Designing a minibinder against a DUF5615 domain-containing protein

The target is a DUF5615 domain-containing protein, or possibly one domain of it. The site lies on helices and a neighboring strand and loops, where nonpolar side chains mix with charged ones.

Target sequence: MALAYYFDVHIPRAIKNGLLLKGIDVLTSQDDDTSLLSDFEILKRATEKNRVMVSFDDDLLSIAANLISKGDKFGGLIYAHPMRITIGKCVKDLELIALSLLPDEMKNQIIFLPLKSDV

Starting minibinder, 90 residues: MSDFLEEFDFEELEEKVKKNAKEIKENGKFELKDGDISFIATLYTTSDGEKYVVVKFRNDSSKGNSKVLVLFAPINEDDGLRESFLIIRR

A model of the two together, with the target as the first chain:
């Protein structure tokens, strides 16, 4: 069963639409009527919905990193800097992650996009 | 987990995946367990037909501290892996 995603308000609609065409389950803050929640509250909301948070927001990245350092739990974050990824690459990488990872494997994790071969 | 990753031999992992690429390609996966360490390489095909081997490592040596390292490796239809592993961060 593929992962389900939660998008913050800043993710371009083209990425959502690309994933929906590929059969990946995406809920956005706009869909969930959570566009005014704080970054911490939206991350908590995604976890409550059993969804992996997807964000371009480096404030959300900082919050997730702090949760990990304190040992606090959350459903996981996938982060990309919007200037460092194309829409097409973002859609491809998100599909691969959704098909190949389990929710337990995303718990308390941060994945950075794009997926790259350079170590 | 962080000590495990700092001492991790990526070339050895790549060689294990290459050595077993035929089994992965034919059976869709290859599994190996060595003590508390589990190595699972699974074939996934995306909707665009691109193939990846997804390698998952788990170390169960510490109670409650199991960690999973996930590596993605694109695969051609030829003899398996032709490129270095794609590494997602932990």
């Amino acid at each position: 069963m593929a992962l389900a995603y939660y998008f913050d308000v800043h993710i371009p609609r083209a990425i959502k639409n690309g994933l929906l065409l590929k059969g990946i389950d995406v809920l956005t803050s706009q869909d969930d009527d959570t566009s005014l929640l704080s970054d911490f509250e939206i991350l908590k909301r995604a976890t409550e919905k059993n969804r992996v948070m997807v964000s371009f927001d480096d404030d959300l990245l900082s919050i997730a990193a702090n949760l990990i350092s304190k040992g606090d739990k959350f459903g996981g974050l996938i982060y990309a800097h919007p200037m460092r990824i194309t829409i097409g690459k973002c859609v491809k990488d998100l599909e691969l992650i959704a098909l190949s990872l389990l929710p337990d494997e995303m718990k308390n994790q941060i994945i950075f996009l794009p997926l790259k071969s350079d170590v | 987990m962080s000590d495990f990753l700092e001492e991790f031999d990526f070339e050895e992992l790549e060689e294990k995946v290459k050595k077993n690429a035929k089994e992965i390609k034919e059976n869709g996966k290859f599994e190996l367990k060595d003590g508390d360490i589990s190595f699972i390489a699974t074939l996934y095909t995306t909707s665009d037909g691109e193939k990846y081997v997804v390698v998952k490592f788990r170390n169960d040596s510490s109670k409650g501290n199991s960690k999973v390292l996930v590596l993605f490796a694109p695969i051609n239809e030829d003899d398996g892996l032709r490129e270095s592993f794609l590494i997602i961060r932990r």

At the start, the binder's strands lie against target L96, L99, S100, L101, I111 and L115, with salt bridges to K22, K92 and E105. All structures and outcomes here are computed by a model, and none is measured. Each round mutates the reference, meaning the best design so far. Mutated residues always belong to the binder, and the residues they touch belong to the target.

1. What do E50I and S84N do? E50, on strand 3, forms a salt bridge with target K92, and loop residue S84 grazes S117. Predicted binding is essentially unchanged, so the starting design remains the reference. I50 only brushes K92, and N84 lightly touches K116 and S117. The salt bridge may be dispensable here, unless the two mutations offset each other.

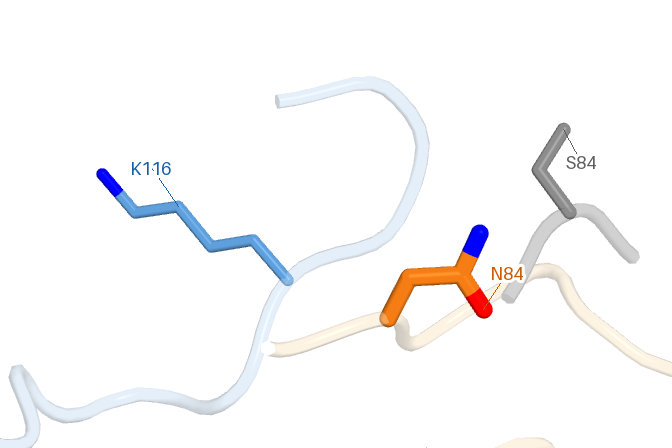
S84N near target K116, with the old binder laid onto the new pose; close-ups show the old side chain in gray, the new one in orange and target residues in blue. These views use one predicted model apiece and draw its polar contacts as dashes; only those that persist from model to model count as bonds in the text.

2. What about S61L with F85Y? S61, in a loop, has no lasting target contact, while F85, on strand 6, skims K116 and S117. The pair is predicted to improve binding and becomes the reference. L61 stays clear of the target, but Y85 rests against L115 and K116. The binder shifts, bringing its F72 onto target L101 and its I87 onto I111, which its I88 leaves. Tyrosine's ring and polar tip may suit this partly charged patch, though L61 could contribute indirectly.

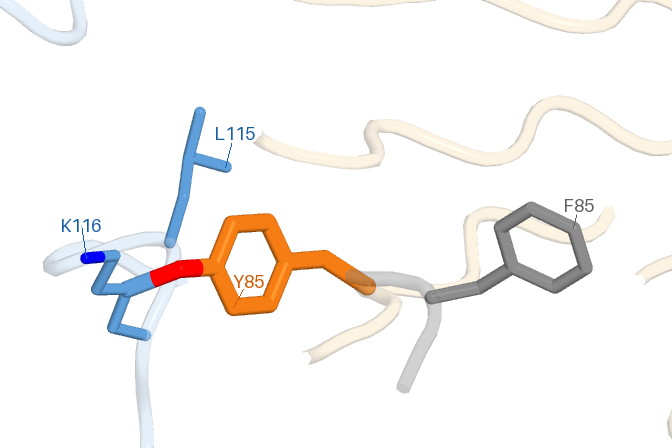
F85Y beside target L115 and K116, with the old binder laid onto the new pose.

3. How do F72M and I87V fare? F72, on strand 4, lies against target L96, L101 and L115, and I87, on strand 6, against I111. Together they are predicted to improve binding, and both are kept. M72 meets L96, I97 and L101, while V87 covers I111 and L115. A flexible methionine and a smaller valine may fit this nonpolar surface more closely.

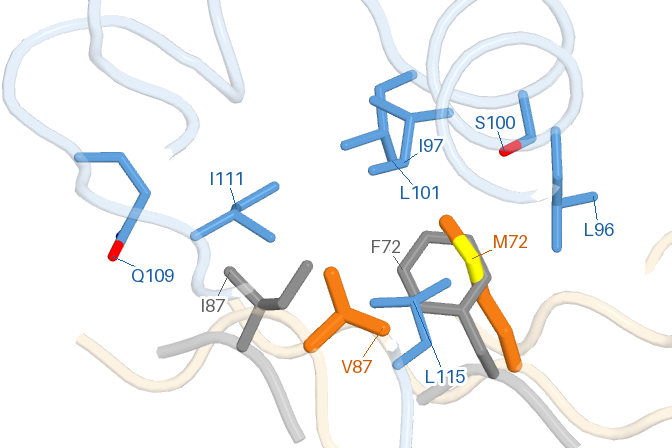
F72M and I87V with target L96, I97, L101, I111 and L115.

4. What happens with Y85H and L86H, both on strand 6? Y85 leans on target L115 and K116, and L86 just reaches D118. The histidines are predicted to impair binding and are dropped. H85 keeps those partners and hydrogen-bonds to the backbone of K116 and S117, while H86 bonds to D118. The extra bonds may not repay the cost of taking polar groups out of water.

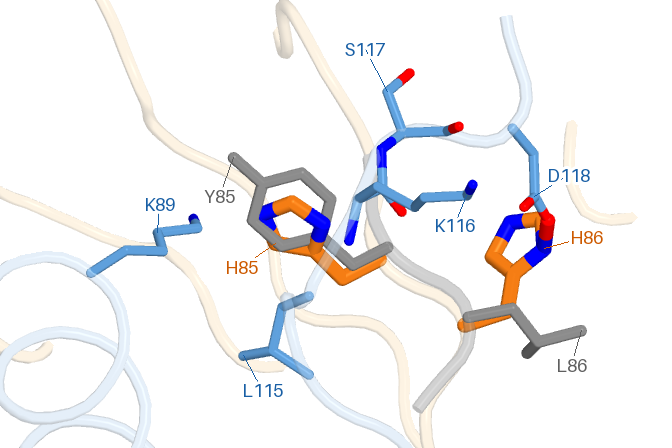
Y85H and L86H near target L115, K116, S117 and D118.

5. What follows from V87M and R90Y, on the same strand? V87 sits against target I111 and L115, and R90 grazes K107 and Q109. This combination is predicted to impair binding, leaving the reference in place. M87 has no stable contact, and Y90 only skims Q109. Losing valine's nonpolar packing is a plausible cause.

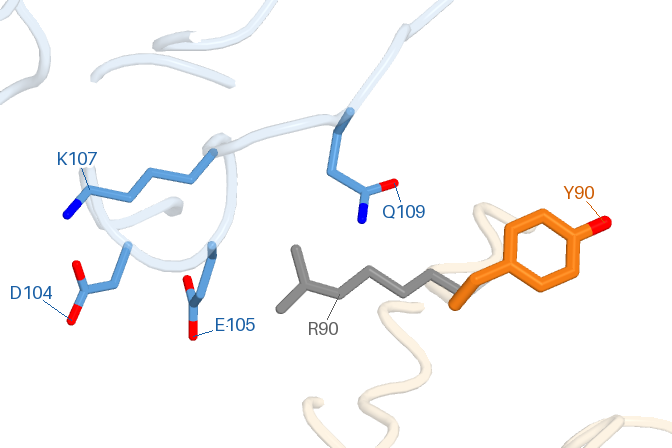
R90Y near target D104, E105, K107 and Q109.

6. What do T46L, L71Y and S84A bring? T46, on strand 2, touches target E95 and L96. L71, on strand 4, has no regular partner, and S84 makes a backbone hydrogen bond to S117. The trio is predicted to improve binding and carries forward. L46 adds K92 to its contacts, Y71 stays off the target, and A84 brushes K116 through D118. Leucine may better cover L96 and the carbon stems of the charged side chains, though the three mutations share the credit.

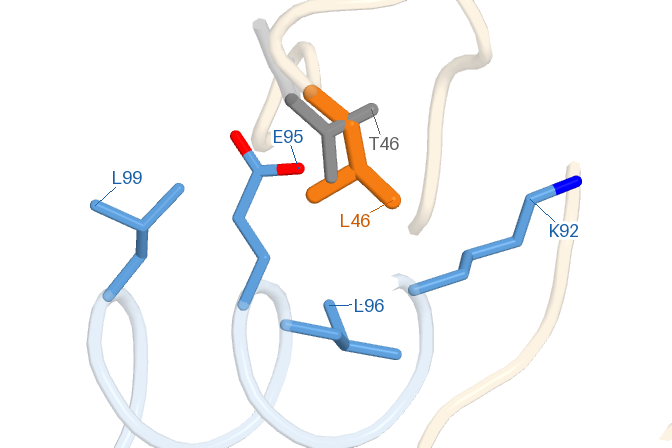
T46L against target K92, E95, L96 and L99.

7. What is the effect of L46K and D48Q? L46 lies across target K92, E95 and L96, while loop residue D48 scarcely reaches K92. The mutations are predicted to impair binding severely and are discarded. The model finds no reliable placement for the binder, so new contacts cannot be read. A positive charge beside K92 and nonpolar L96, combined with the loss of a nearby negative charge, may be responsible.

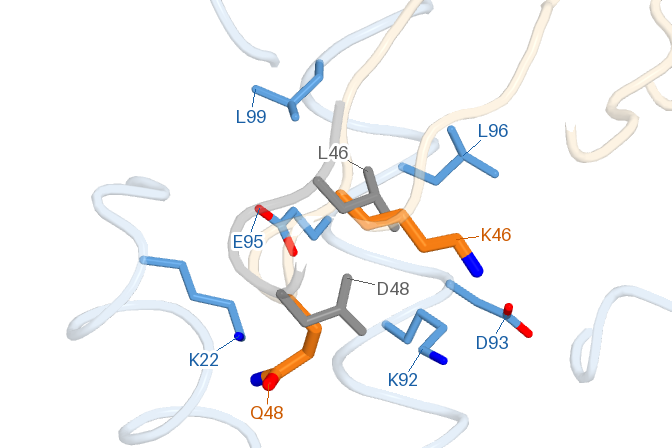
L46K and D48Q, laid onto the earlier design's pose, near target K22, K92, E95 and L96.

8. And L46F with Y85E? L46 has the same partners as before, and Y85 rests on target L115, K116 and S117. These are predicted to impair binding, so neither is retained. F46 keeps leucine's partners, but E85 gives up the ring's packing and approaches the negative D118. The binder moves, and its S47 loses hold of target K22. Charge repulsion and the bulkier F46 could both contribute.

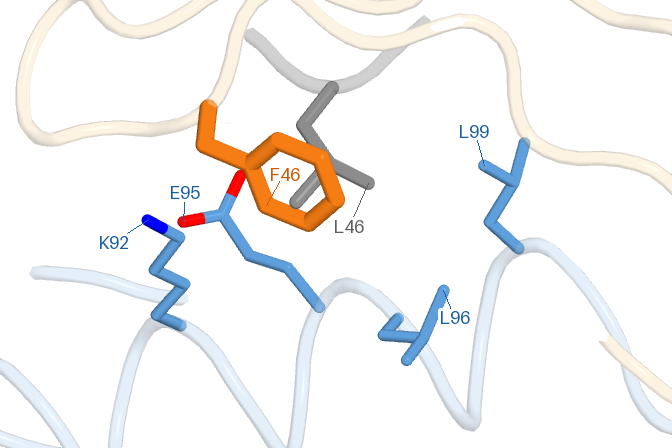
L46F beside target K92, E95, L96 and L99.

9. What if L46T and V87I restore two starting residues? L46 spans target K92, E95 and L96, and V87 touches I111. The reversal is predicted to impair binding, and the reference stands. T46 holds only E95, whereas I87 reaches both I111 and L115. The reduced coverage at 46 seems the likelier cause, in keeping with round 6.

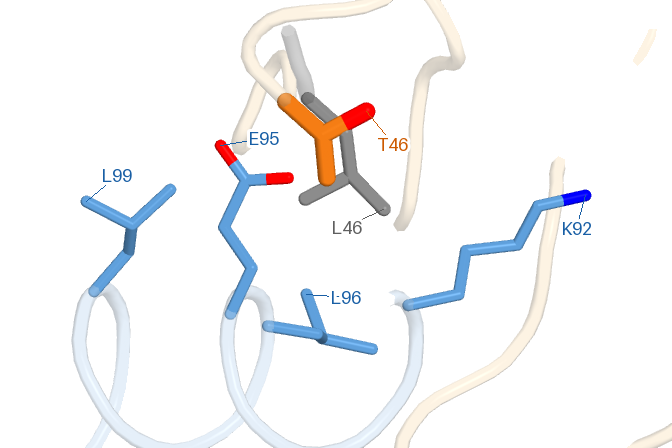
L46T with target K92, E95, L96 and L99.

10. Where do E50D and A84Q lead? E50 pairs with target K92, and A84 lightly touches K116 through D118. They are predicted to impair binding and are set aside. D50 preserves the salt bridge and lies against K92, but Q84 makes no consistent contact, and binder Y85 loses target S117. The cost may therefore arise around the loop at 84.

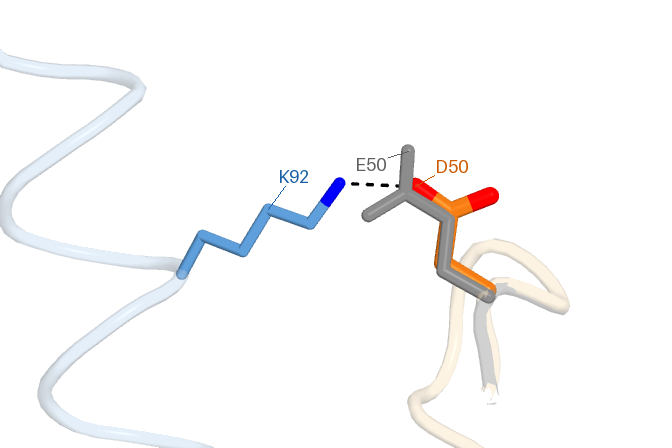
E50D next to target K92.

11. How about A84G and I88F? A84 skims target K116 through D118, and I88, on strand 6, rests against E105 and Q109. The result is predicted to impair binding, so the reference is unchanged. G84 lacks a stable partner, and F88 settles on Q109 and I111. Binder Y85 loses target S117, and binder R90 loses its bond to the E105 backbone. Glycine may loosen the loop, or the larger ring may displace neighbors.

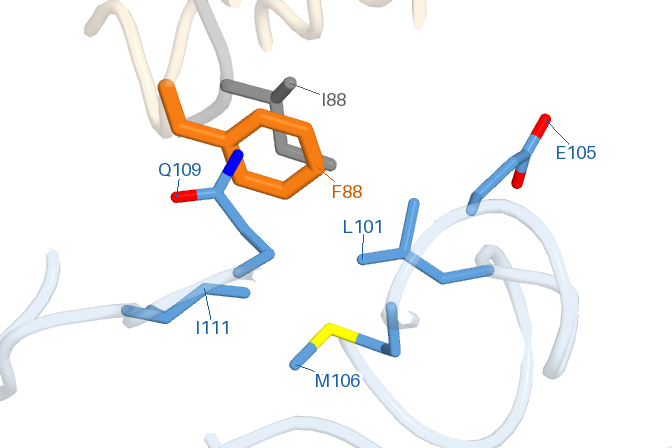
I88F near target L101, E105, Q109 and I111.

12. What comes of V68L and P74K? Both sit on strand 4, and neither old residue has a sustained target contact. The two are predicted to improve binding, giving a new reference. L68 reaches E105, while K74 stays off the target. Elsewhere, binder R58 gains a salt bridge to target E105, binder V70 meets L101, and binder Y85 hydrogen-bonds to K89. Leucine's extra reach may help, and removing a proline may regularize the strand.

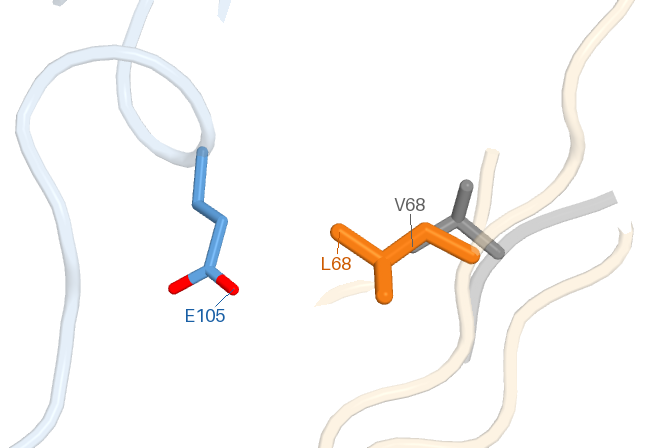
V68L beside target E105.

13. What do Y44L and S47D change? Y44, on strand 2, covers target L99 and S100, and loop residue S47 hydrogen-bonds to K22 and E95. The pair is predicted to impair binding and goes no further. L44 touches only L99. D47 gains a salt bridge to K22, but only its backbone still bonds to E95. Lost ring coverage and a negative charge near E95 may outweigh that gain.

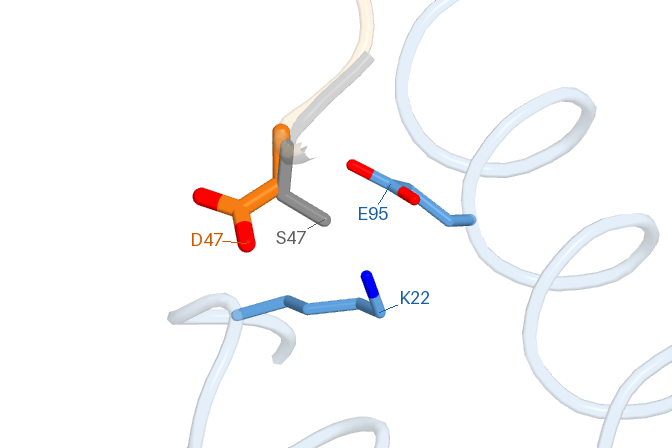
S47D with target K22 and E95.

14. How does the binder take F10L, Y44I and I88H? F10, in helix 1, has no persistent target contact. Y44 lies on target L99 and S100, and I88 on Q109 and I111. This set is predicted to impair binding and is not adopted. L10 remains off the target, I44 loses S100, and H88 merely grazes Q109. Binder R90 also loses its hydrogen bonds to target E105 and Q109. Thinner packing at 44 and 88 is a likely explanation.

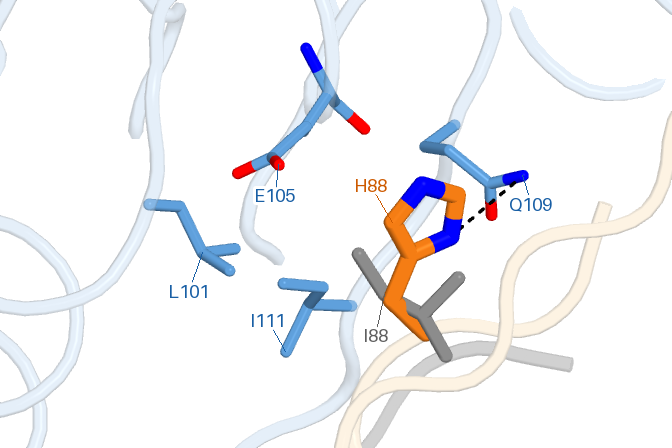
I88H near target L101, E105, Q109 and I111.

15. What about N20Q and V70I? N20, in helix 1, has no regular target partner, and V70, on strand 4, touches L101. They are predicted to impair binding, and the reference holds. Q20 stays clear of the target, while I70 keeps L101 and adds E105. The contacts do not explain this result.

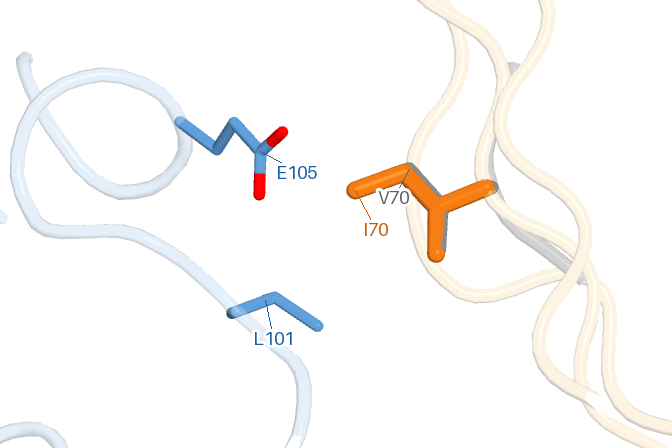
V70I beside target L101 and E105.

16. What happens when V70I joins L46I and A84S? V70 touches target L101, L46 covers K92, E95 and L96, and A84 makes a backbone hydrogen bond to S117. The three are predicted to impair binding, and none is kept. I46 retains leucine's partners and I70 again adds E105, but S84 only brushes K116 through D118. Binder V87 loses target L115, and binder R90 its bond to Q109. The recurrence of V70I hints at crowding, though it is never tested alone.

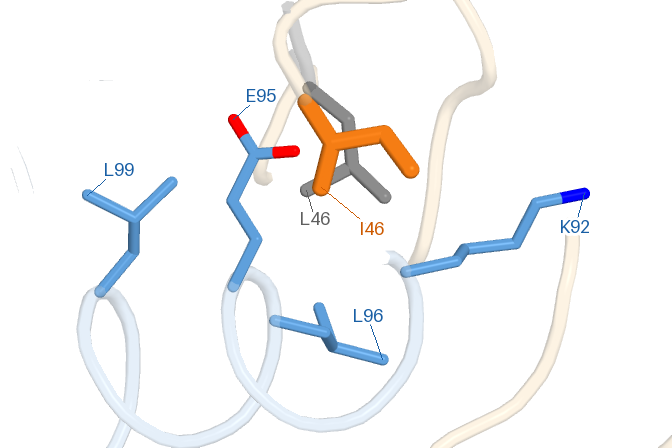
L46I against target K92, E95, L96 and L99.

The best design is the one from round 12, carrying T46L, S61L, V68L, L71Y, F72M, P74K, S84A, F85Y and I87V. Its modelled interface is confident, and its predicted binding is far better than that of the starting design.

Final sequence: MSDFLEEFDFEELEEKVKKNAKEIKENGKFELKDGDISFIATLYTLSDGEKYVVVKFRNDLSKGNSKLLVYMAKINEDDGLREAYLVIRR

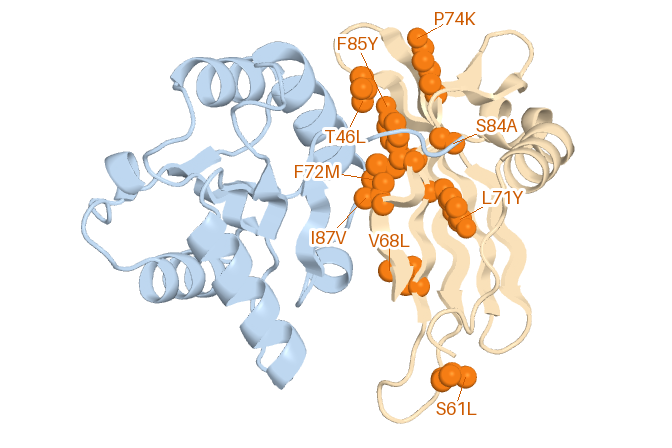
The whole final complex, with the target in pale blue, the binder in pale orange and side chains that differ from the start as orange spheres.

What does this target want from a binder? Because mutations always come in groups, each preference is an inference. The predictions favor closely fitted nonpolar side chains on the binder's strands: leucine at 46 over target K92, E95 and L96, methionine at 72 over L96 and L101, valine at 70 on L101, and leucine at 68 against E105. On strand 6, they favor valine at 87 and isoleucine at 88 around target I111. Tyrosines at 44 and 85 suit the mixed patches at target L99 and S100 and at L115 and K116, and alanine suits the loop at 84.

The favored design also keeps polar links, from binder S47 to target K22 and E95, from binder K56 and R58 to E105, and from binder R90 to Q109. The predictions argue against lysine at 46, acidic residues at 47 or 85 near the target's own acids, smaller side chains at 44, and larger ones at 70 or 87. Added hydrogen bonds or salt bridges do not reliably improve predicted binding, especially when packing is lost along the way.